# Nanobody swaps against a dienelactone hydrolase family protein

Target, a dienelactone hydrolase family protein: MADLVTSSGCAAAAIDGPFHGERVASPLTPTEYQGRMAAEGLGQVLDRMADDWVATCDALAGAGIADRTRQAYFGLSMGTRFGLAAARALGPELKCAVFGKFGTQSIINPGLHAPDRVLNDASAITAPVLFHLQWDDEVFPRSGQLRLFDAFASPDKELHGFAGGHRRTPEHAPAIWYTFINRHIV

Starting nanobody, numbered sequentially along the chain: QVQLQESGGGLVQAGSSLRLACAATGSGIIFNIMGWYRQAPGKQRGMVAIIFIGGIPRYADSVKGRFTISRDNAKNTVYLQMNSLKPEDTATYYCHAELILGRGGGALIDFYWGQGTQVTVSS

The predicted pose of the binder on its target:
């Protein structure tokens, strides 16, 4: 129970962590992501986000702060959309990734999904993967999420499915994410 | 280069106390999470206690009420006060830190480990 708060705090800090304000003006809202993707083309946005992640990691490694062999990725929903491209670009030294609540279809904005790109990026990811699936996800249909999970090349992948819609996060789910990450960083 | 340096381990009798310290050197970065993990022979490394940058601690069930974690951001140091030590607390204790980089709704987590300090609790 206490570990759920710790894991949730780690995941929450990752989304709103202390570096967000200093490295970017503000995190993009879902509407702002949609607008940028529509204006620039989804493939170009994904490539730029992946390039930005790699450049940030390389700069920190050059400063002696970060080590590409001791990193894990976490992101659900929009964090999976960009995270697939990022994890592919970070390459096989990535220790693990947690993805979920995302798939090859989007009911709310069909023009902003790219199933071929999603599957191609996933097929290049060999790091261990945990996938968090909400069974009744009304934004990203279950069949598309399962197709994404199947595409991961990782020999070590796990699927955790829970009842409920897109925004539902079971109270114990953060502990599951944290336990998975810790298992792969030790 | 960022390095985590542990101190304060040793051999003590059951019921005694020890205080571990871990100083982060090589950068002025304040880590999002600092903490302690431990590993006994033949077992997996497991979380003992962690503390967030804002000072909120978390503990493994096996140490709640006996161990207290704290951090001093000005000294870039984390402490573990270990009271009422038991033989089953015998392990190598590793300092741990996490730097969290957020972007685009996701995060990259960078992990740091110390070399470990031995704690042995005799009956």
């Amino acid at each position: 129970m206490a570990d759920l708060v710790t894991s949730s705090g780690c995941a929450a800090a990752a989304i709103d962590g202390p570096f967000h304000g200093e490295r970017v003006a503000s995190p993009l809202t879902p509407t702002e992501y949609q607008g940028r993707m529509a204006a620039e083309g989804l493939g170009q946005v994904l490539d730029r986000m992946a390039d930005d992640w790699v450049a940030t990691c390389d700069a920190l490694a050059g400063a002696g702060i970060a080590d590409r062999t001791r990193q894990a990725y976490f992101g659900l929903s929009m964090g999976t959309r960009f995270g697939l491209a990022a994890a592919r670009a970070l390459g096989p030294e990535l220790k693990c990734a947690v993805f979920g609540k995302f798939g090859t279809q989007s009911i709310i904005n069909p023009g902003l999904h790219a199933p071929d790109r999603v599957l191609n990026d996933a097929s290049a990811i060999t790091a261990p993967v945990l996938f968090h699936l909400q069974w009744d996800d009304e934004v990203f249909p279950r069949s598309g999420q399962l197709r994404l999970f199947d595409a991961f090349a990782s020999p070590d992948k796990e699927l955790h499915g829970f009842a409920g819609g897109h925004r539902r996060t079971p109270e114990h789910a953060p502990a599951i994410w944290y336990t998975f990450i810790n298992r792969h960083i030790v | 280069q960022v390095q985590l340096q542990e101190s304060g381990g040793g051999l003590v009798q059951a019921g005694s106390s020890l205080r571990l310290a871990c100083a982060a050197t090589g950068s002025g970065i304040i880590f999002n999470i600092m903490g302690w993990y431990r590993q006994a022979p033949g077992k997996q490394r497991g979380m003992v206690a962690i503390i967030f940058i804002g000072g909120i601690p978390r503990y493994a069930d096996s140490v709640k009420g006996r161990f207290t974690i704290s951090r001093d951001n000005a000294k870039n140091t984390v402490y573990l006060q270990m009271n009422s030590l038991k033989p089953e607390d015998t392990a190598t204790y590793y300092c741990h830190a996490e730097l969290i980089l957020g972007r685009g709704g996701g995060a990259l987590i960078d992990f740091y480990w110390g070399q470990g300090t031995q704690v042995t609790v005799s009956s």

All structures and binding effects described here are computed predictions, not measurements.

## Round 1: L to Y at position 108

The binder's L108, in CDR3, nestles against target W53, Q71, Y73 and L90. With tyrosine, the modelled interface deteriorates sharply, and the swap is dropped. No reliable placement of the binder emerges. A site that suits leucine probably cannot take a longer, rigid ring with a polar tip.

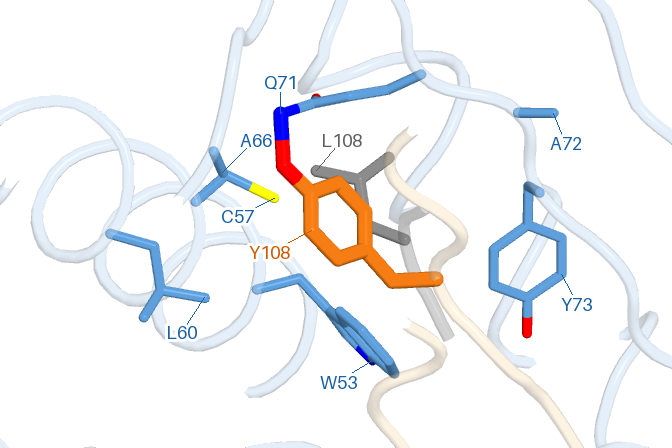
L to Y at position 108 near target W53, Q71 and Y73, with the old side chain gray, the new one orange and target residues blue. Dashes in these pictures mark polar contacts in a single prediction; the discussion ignores those that don't recur across predictions.

## Round 2: G to L at position 104

G104 in CDR3 only grazes target Y33, M49, M78, G79 and F82. Predicted binding is weaker with leucine, so glycine stays. L104 reaches target F82, but the binder moves, and among other changes its W113 loses a hydrogen bond to the backbone of target I185. The rearrangement may cost more than the hydrophobic contact repays.

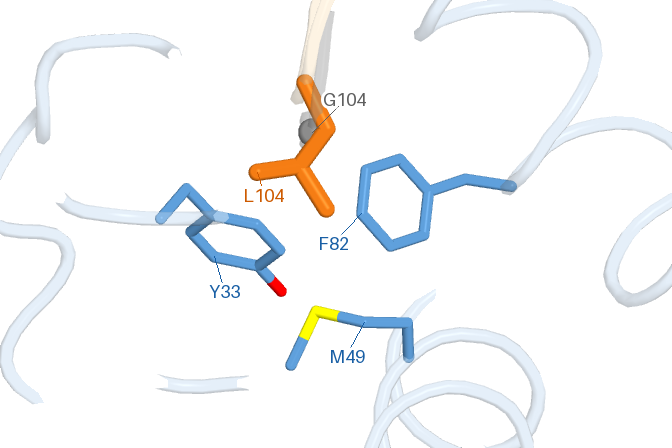
G to L at position 104, beside target Y33, M49 and F82.

## Round 3: G to L at position 106

CDR3's G106 lies close to target W53, Y73, F74, G75 and G79, with little direct contact. The leucine variant scores far below the starting design and is discarded. Its position on the target is uncertain. The loop probably needs glycine's small size or backbone freedom here.

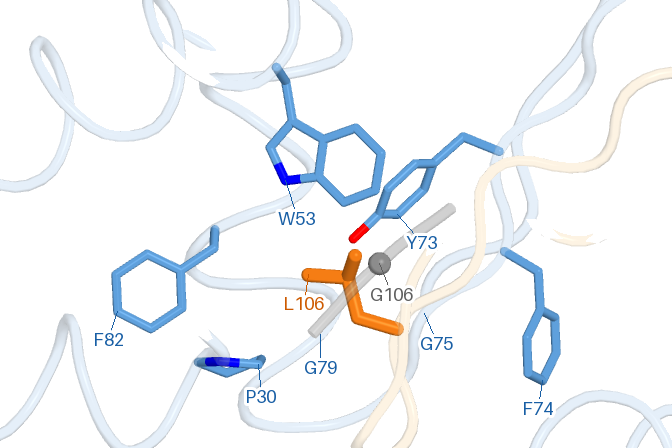
G to L at position 106, among target W53, Y73, F74 and G79.

## Round 4: G to S at position 102

G102, also in CDR3, brushes target A14 and W53. With serine the design is predicted to bind more tightly, and it becomes the best design so far. The binder resettles, with S102 making a backbone hydrogen bond to target A11 and another bond to the backbone of A25. Binder G104 gains a bond to target Y33, while binder Y37 loses one to N182. The new bonds may help, or replacing glycine may simply steady the loop.

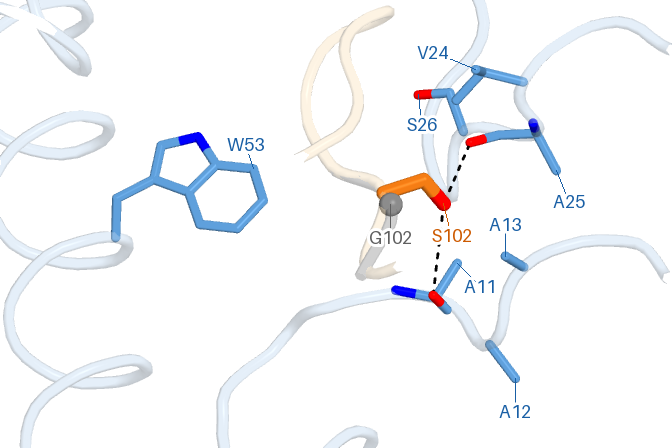
G to S at position 102, with target A11, A25 and W53.

## Round 5: I to R at position 109

The binder's I109, in CDR3, rests on target F19, and its backbone pairs with A72 on a target strand. Predicted affinity is far lower with arginine, and isoleucine is retained. The model yields no dependable complex. A likely cause is that a long, charged side chain replaces a hydrophobic, strand-favoring one in largely nonpolar surroundings.

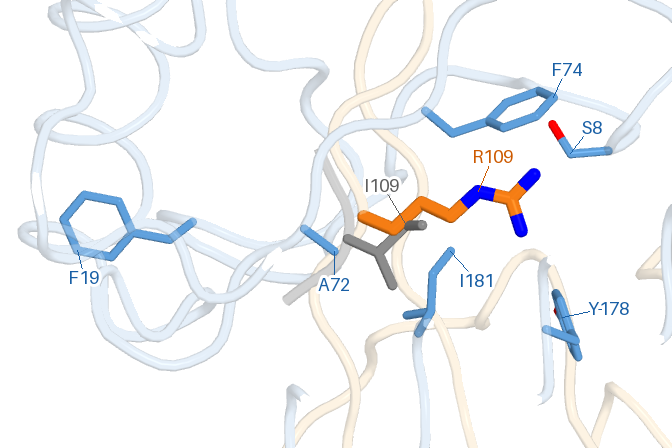
I to R at position 109, near target F19, A72, F74 and I181.

## Round 6: G to Q at position 104

In the best design so far, the backbone of G104 hydrogen-bonds to target Y33. Glutamine scores below glycine and is set aside. The binder moves, yet Q104 keeps that bond and adds contact with target Y33, M49 and F82. These contacts do not explain the decline.

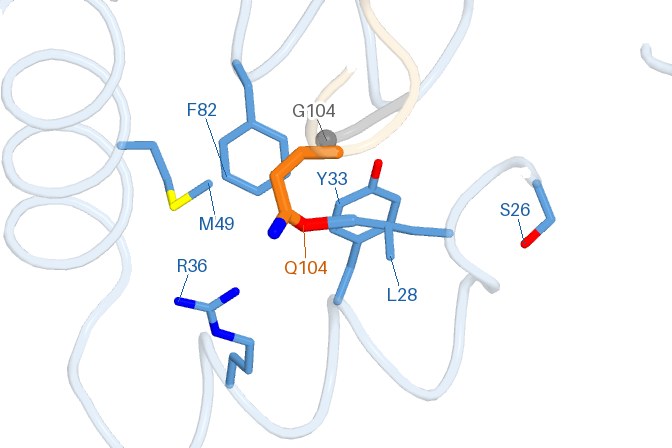
G to Q at position 104, alongside target Y33, M49 and F82.

## Round 7: L to F at position 99

L99, early in CDR3, touches M1 at the target's N terminus. The modelled interface deteriorates with phenylalanine, so leucine remains. F99 leans on target I65 instead, and binder D110 picks up target A66. Since binder I29 and Y112 already meet I65 in the starting design, another ring there may add crowding more than grip.

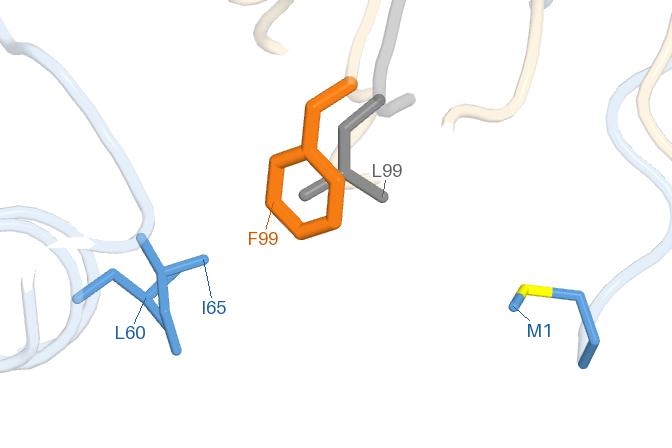
L to F at position 99, with target M1, L60 and I65.

## Round 8: L to Y at position 108

This swap now comes with S102 in place, and binder L108 still contacts target W53, Q71, Y73 and L90. Predicted binding is much weaker, and tyrosine is again rejected. As before, no trustworthy binding arrangement appears, which suggests that the poor fit belongs to the site itself.

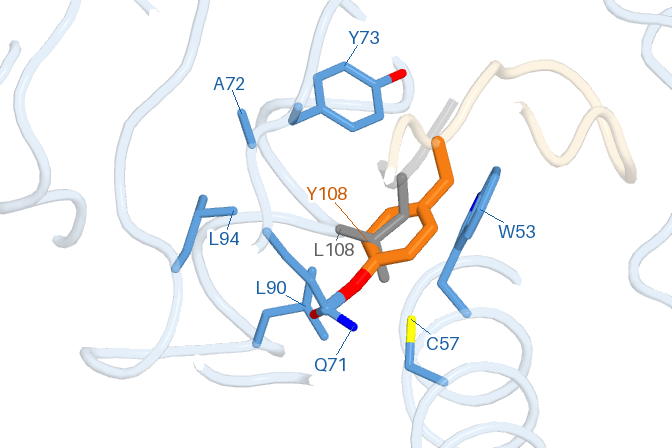
L to Y at position 108, amid target W53, Q71, Y73 and L90.

## Round 9: L to M at position 101

CDR3's L101 lies against target V5 and the helix residues W53 and L60. Methionine leaves predicted affinity about the same and is not adopted. M101 holds W53 and L60 but not V5. Either medium-sized hydrophobic side chain seems able to cover this face of the helix.

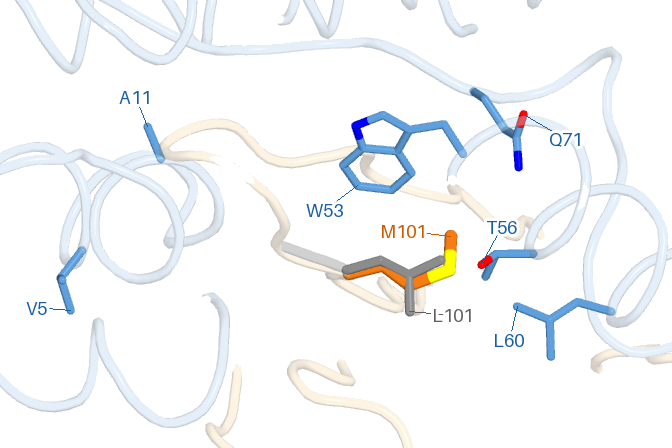
L to M at position 101, by target V5, W53 and L60.

## Round 10: F to H at position 52 and R to N at position 58

Both swaps are in CDR2, where F52 contacts target D16 and H20, and R58 skims H20. The modelled interface improves, and both are carried forward. H52 only brushes target T6, and N58 has no consistent partner. Elsewhere, binder Y37 recovers its hydrogen bond to target N182, and binder F111 regains Q71. Smaller CDR2 side chains may let the binder seat better, but neither swap can be credited alone.

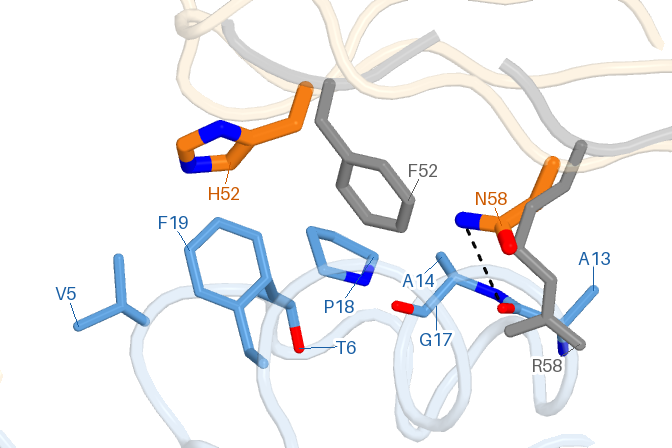
F to H at position 52 and R to N at position 58, near target T6, P18 and F19.

## Round 11: D to L at position 110

The binder's D110, in CDR3, touches and hydrogen-bonds to target Q71. Predicted binding is stronger with leucine, which joins the best design so far. L110 gives up the bond but lies against target A66 and Q71. As the binder adjusts, its Q1 meets target G64 and its F111 meets R70. Shielding a carboxylate from water is costly, so nonpolar contact may be worth more here than the hydrogen bond.

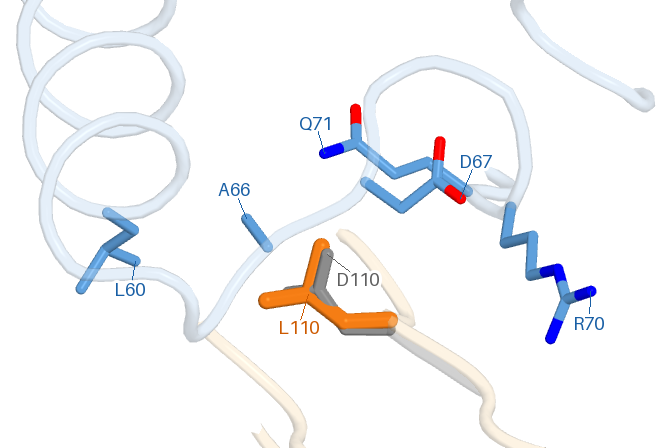
D to L at position 110, next to target A66, R70 and Q71.

## Round 12: S to W at position 102

By this point binder S102 only grazes target L4 and W53, without its earlier hydrogen bonds. Tryptophan scores level with serine, which stays. The binder repositions, and W102 makes just glancing contact with target E22 and W53. The position appears to have spare room and no particular need for a hydroxyl.

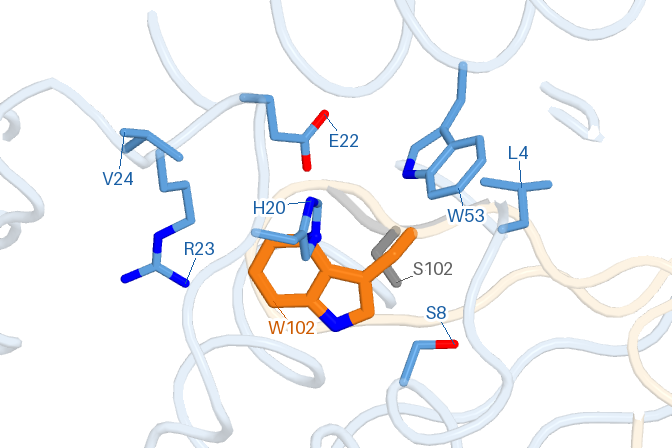
S to W at position 102, near target L4, E22 and W53.

## Round 13: H to L at position 52

In the best design so far, CDR2's H52 now sits against the target loop at P18, F19 and H20. Predicted affinity is essentially unchanged with leucine, and histidine is kept. The binder moves and L52 finds target L4 instead. This easy exchange of partners suggests an adaptable edge of the interface.

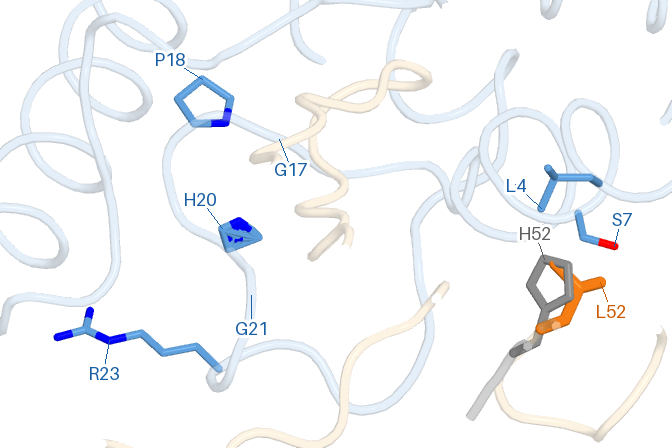
H to L at position 52, with target L4, P18 and H20.

## Round 14: G to M at position 105

G105 in CDR3 passes lightly by target S26, G75, L76 and G79. The methionine variant is predicted to bind more weakly and goes no further. M105 reaches target Y33 and M78, but the binder is displaced. Making room for a side chain may strain this glycine-rich stretch.

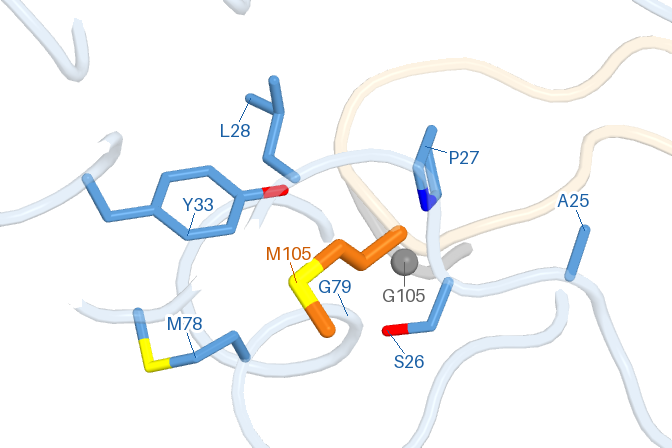
G to M at position 105, beside target Y33, M78 and G79.

## Round 15: A to I at position 107

CDR3's A107 makes a backbone hydrogen bond with target F74. With isoleucine the modelled interface is about as good as before, so alanine remains. I107 preserves the bond and adds side-chain contact with F74, while a shift takes binder Q1 off target G64. The backbone pairing probably matters more than side-chain size.

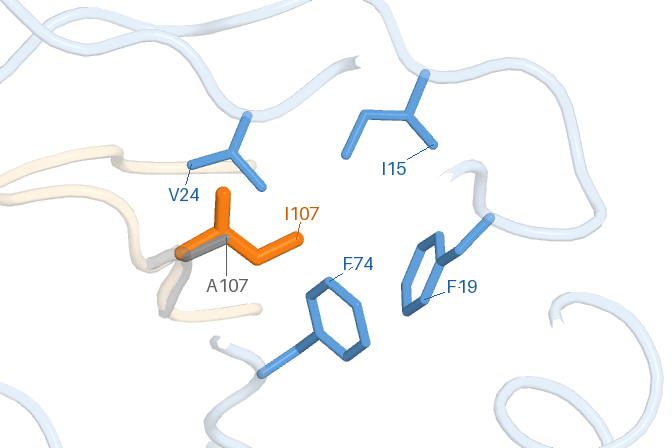
A to I at position 107, near target F19 and F74.

## Round 16: G to K at position 106

Binder G106 still makes only faint contact with target W53, Y73, F74, G75 and G79. Predicted affinity is far lower with lysine, and the swap is discarded. K106 presses on G79 and the binder moves, pulling its L101 off target W53 and its R103 off M49 and D52. Leucine fares similarly here, so the likely problem is having a bulky side chain at all.

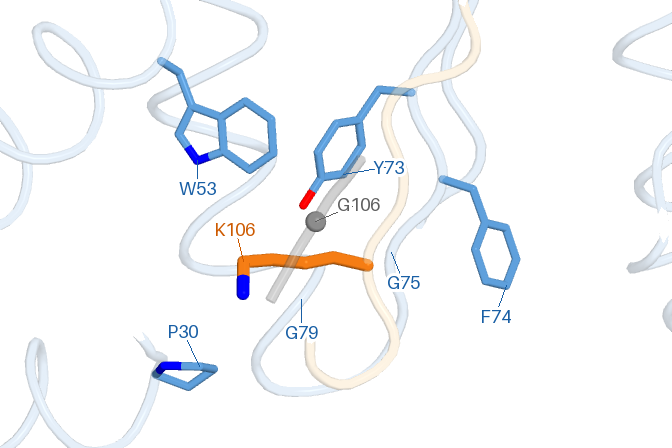
G to K at position 106, among target W53, Y73, F74 and G79.

## Round 17: G to H at position 104

Binder G104 is now in only slight contact with target Y33, M49, M78, G79 and F82. Predicted binding holds about steady with histidine, and glycine is retained. H104 hydrogen-bonds to target Y33 and D52 and touches M49, W53 and F82, while the binder shifts and its R103 loses M49. The polar bonds may offset a cost of replacing glycine that leucine and glutamine do not recover.

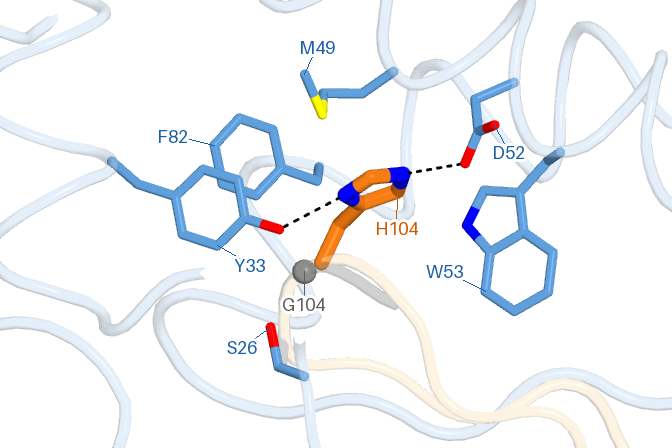
G to H at position 104, with target Y33, M49, D52 and F82.

## Round 18: I to V at position 50

I50 in CDR2 scarcely reaches target P18. Valine scores on a par with isoleucine and is not taken up. The binder moves, its Q1 leaves target G64, and V50 only skims target S7 and Y178. Neither side chain seems engaged enough for one carbon to matter.

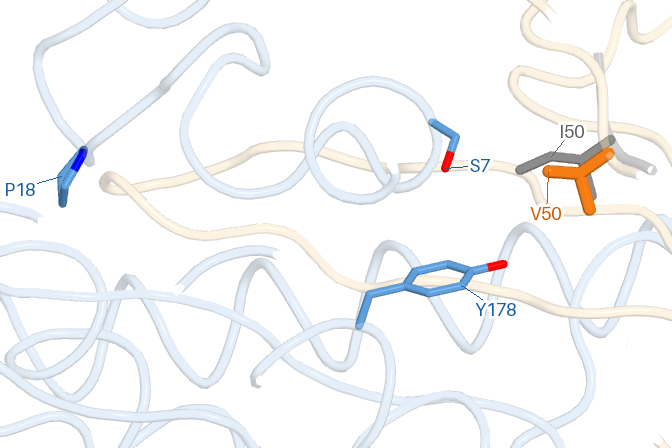
I to V at position 50, near target S7, P18 and Y178.

## The final design

The best design overall comes from round 11 and carries G to S at position 102, F to H at position 52, R to N at position 58 and D to L at position 110. It is predicted to bind much more tightly than the starting nanobody, with a confidently modelled interface.

Final sequence: QVQLQESGGGLVQAGSSLRLACAATGSGIIFNIMGWYRQAPGKQRGMVAIIHIGGIPNYADSVKGRFTISRDNAKNTVYLQMNSLKPEDTATYYCHAELILSRGGGALILFYWGQGTQVTVSS

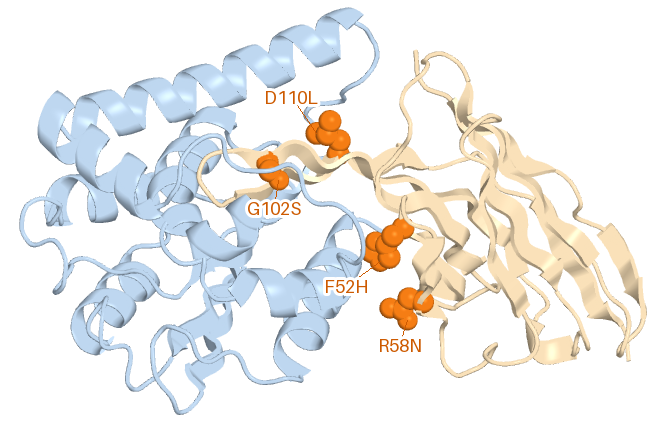
The final complex, with the target pale blue, the binder pale orange and the side chains that differ from the start as orange spheres.

## What this target wants from a binder

The predictions favor a CDR3 that lies along the target like an extra strand, with the backbones of binder A107, I109 and F111 bonded to target F74, A72 and R70. Hydrophobic side chains suit this stretch: leucine at 108 against target W53, Y73 and L90, isoleucine at 109 against F19, and leucine rather than aspartate at 110 against A66 and Q71. Leucine or methionine at binder position 101 covers target W53.

Several other contacts are present from start to finish, though no swap tests them. Binder R103 forms a salt bridge with target D52, binder V2 bonds to G64, and binder I29 and Y112 meet I65. Binder Y37, R45, F111 and W113 engage the target's C-terminal region around N182, I185 and V186.

The predictions also favor keeping glycine at binder positions 104 to 106, above all at 106, with histidine at 104 the only neutral replacement tried. They argue strongly against tyrosine at 108 and arginine at 109, and less strongly against phenylalanine at 99. Positions 50, 52, 102 and 107 tolerate some variation. Added contacts alone are a poor guide, since filling space beside the glycines repeatedly moves the binder without raising predicted affinity.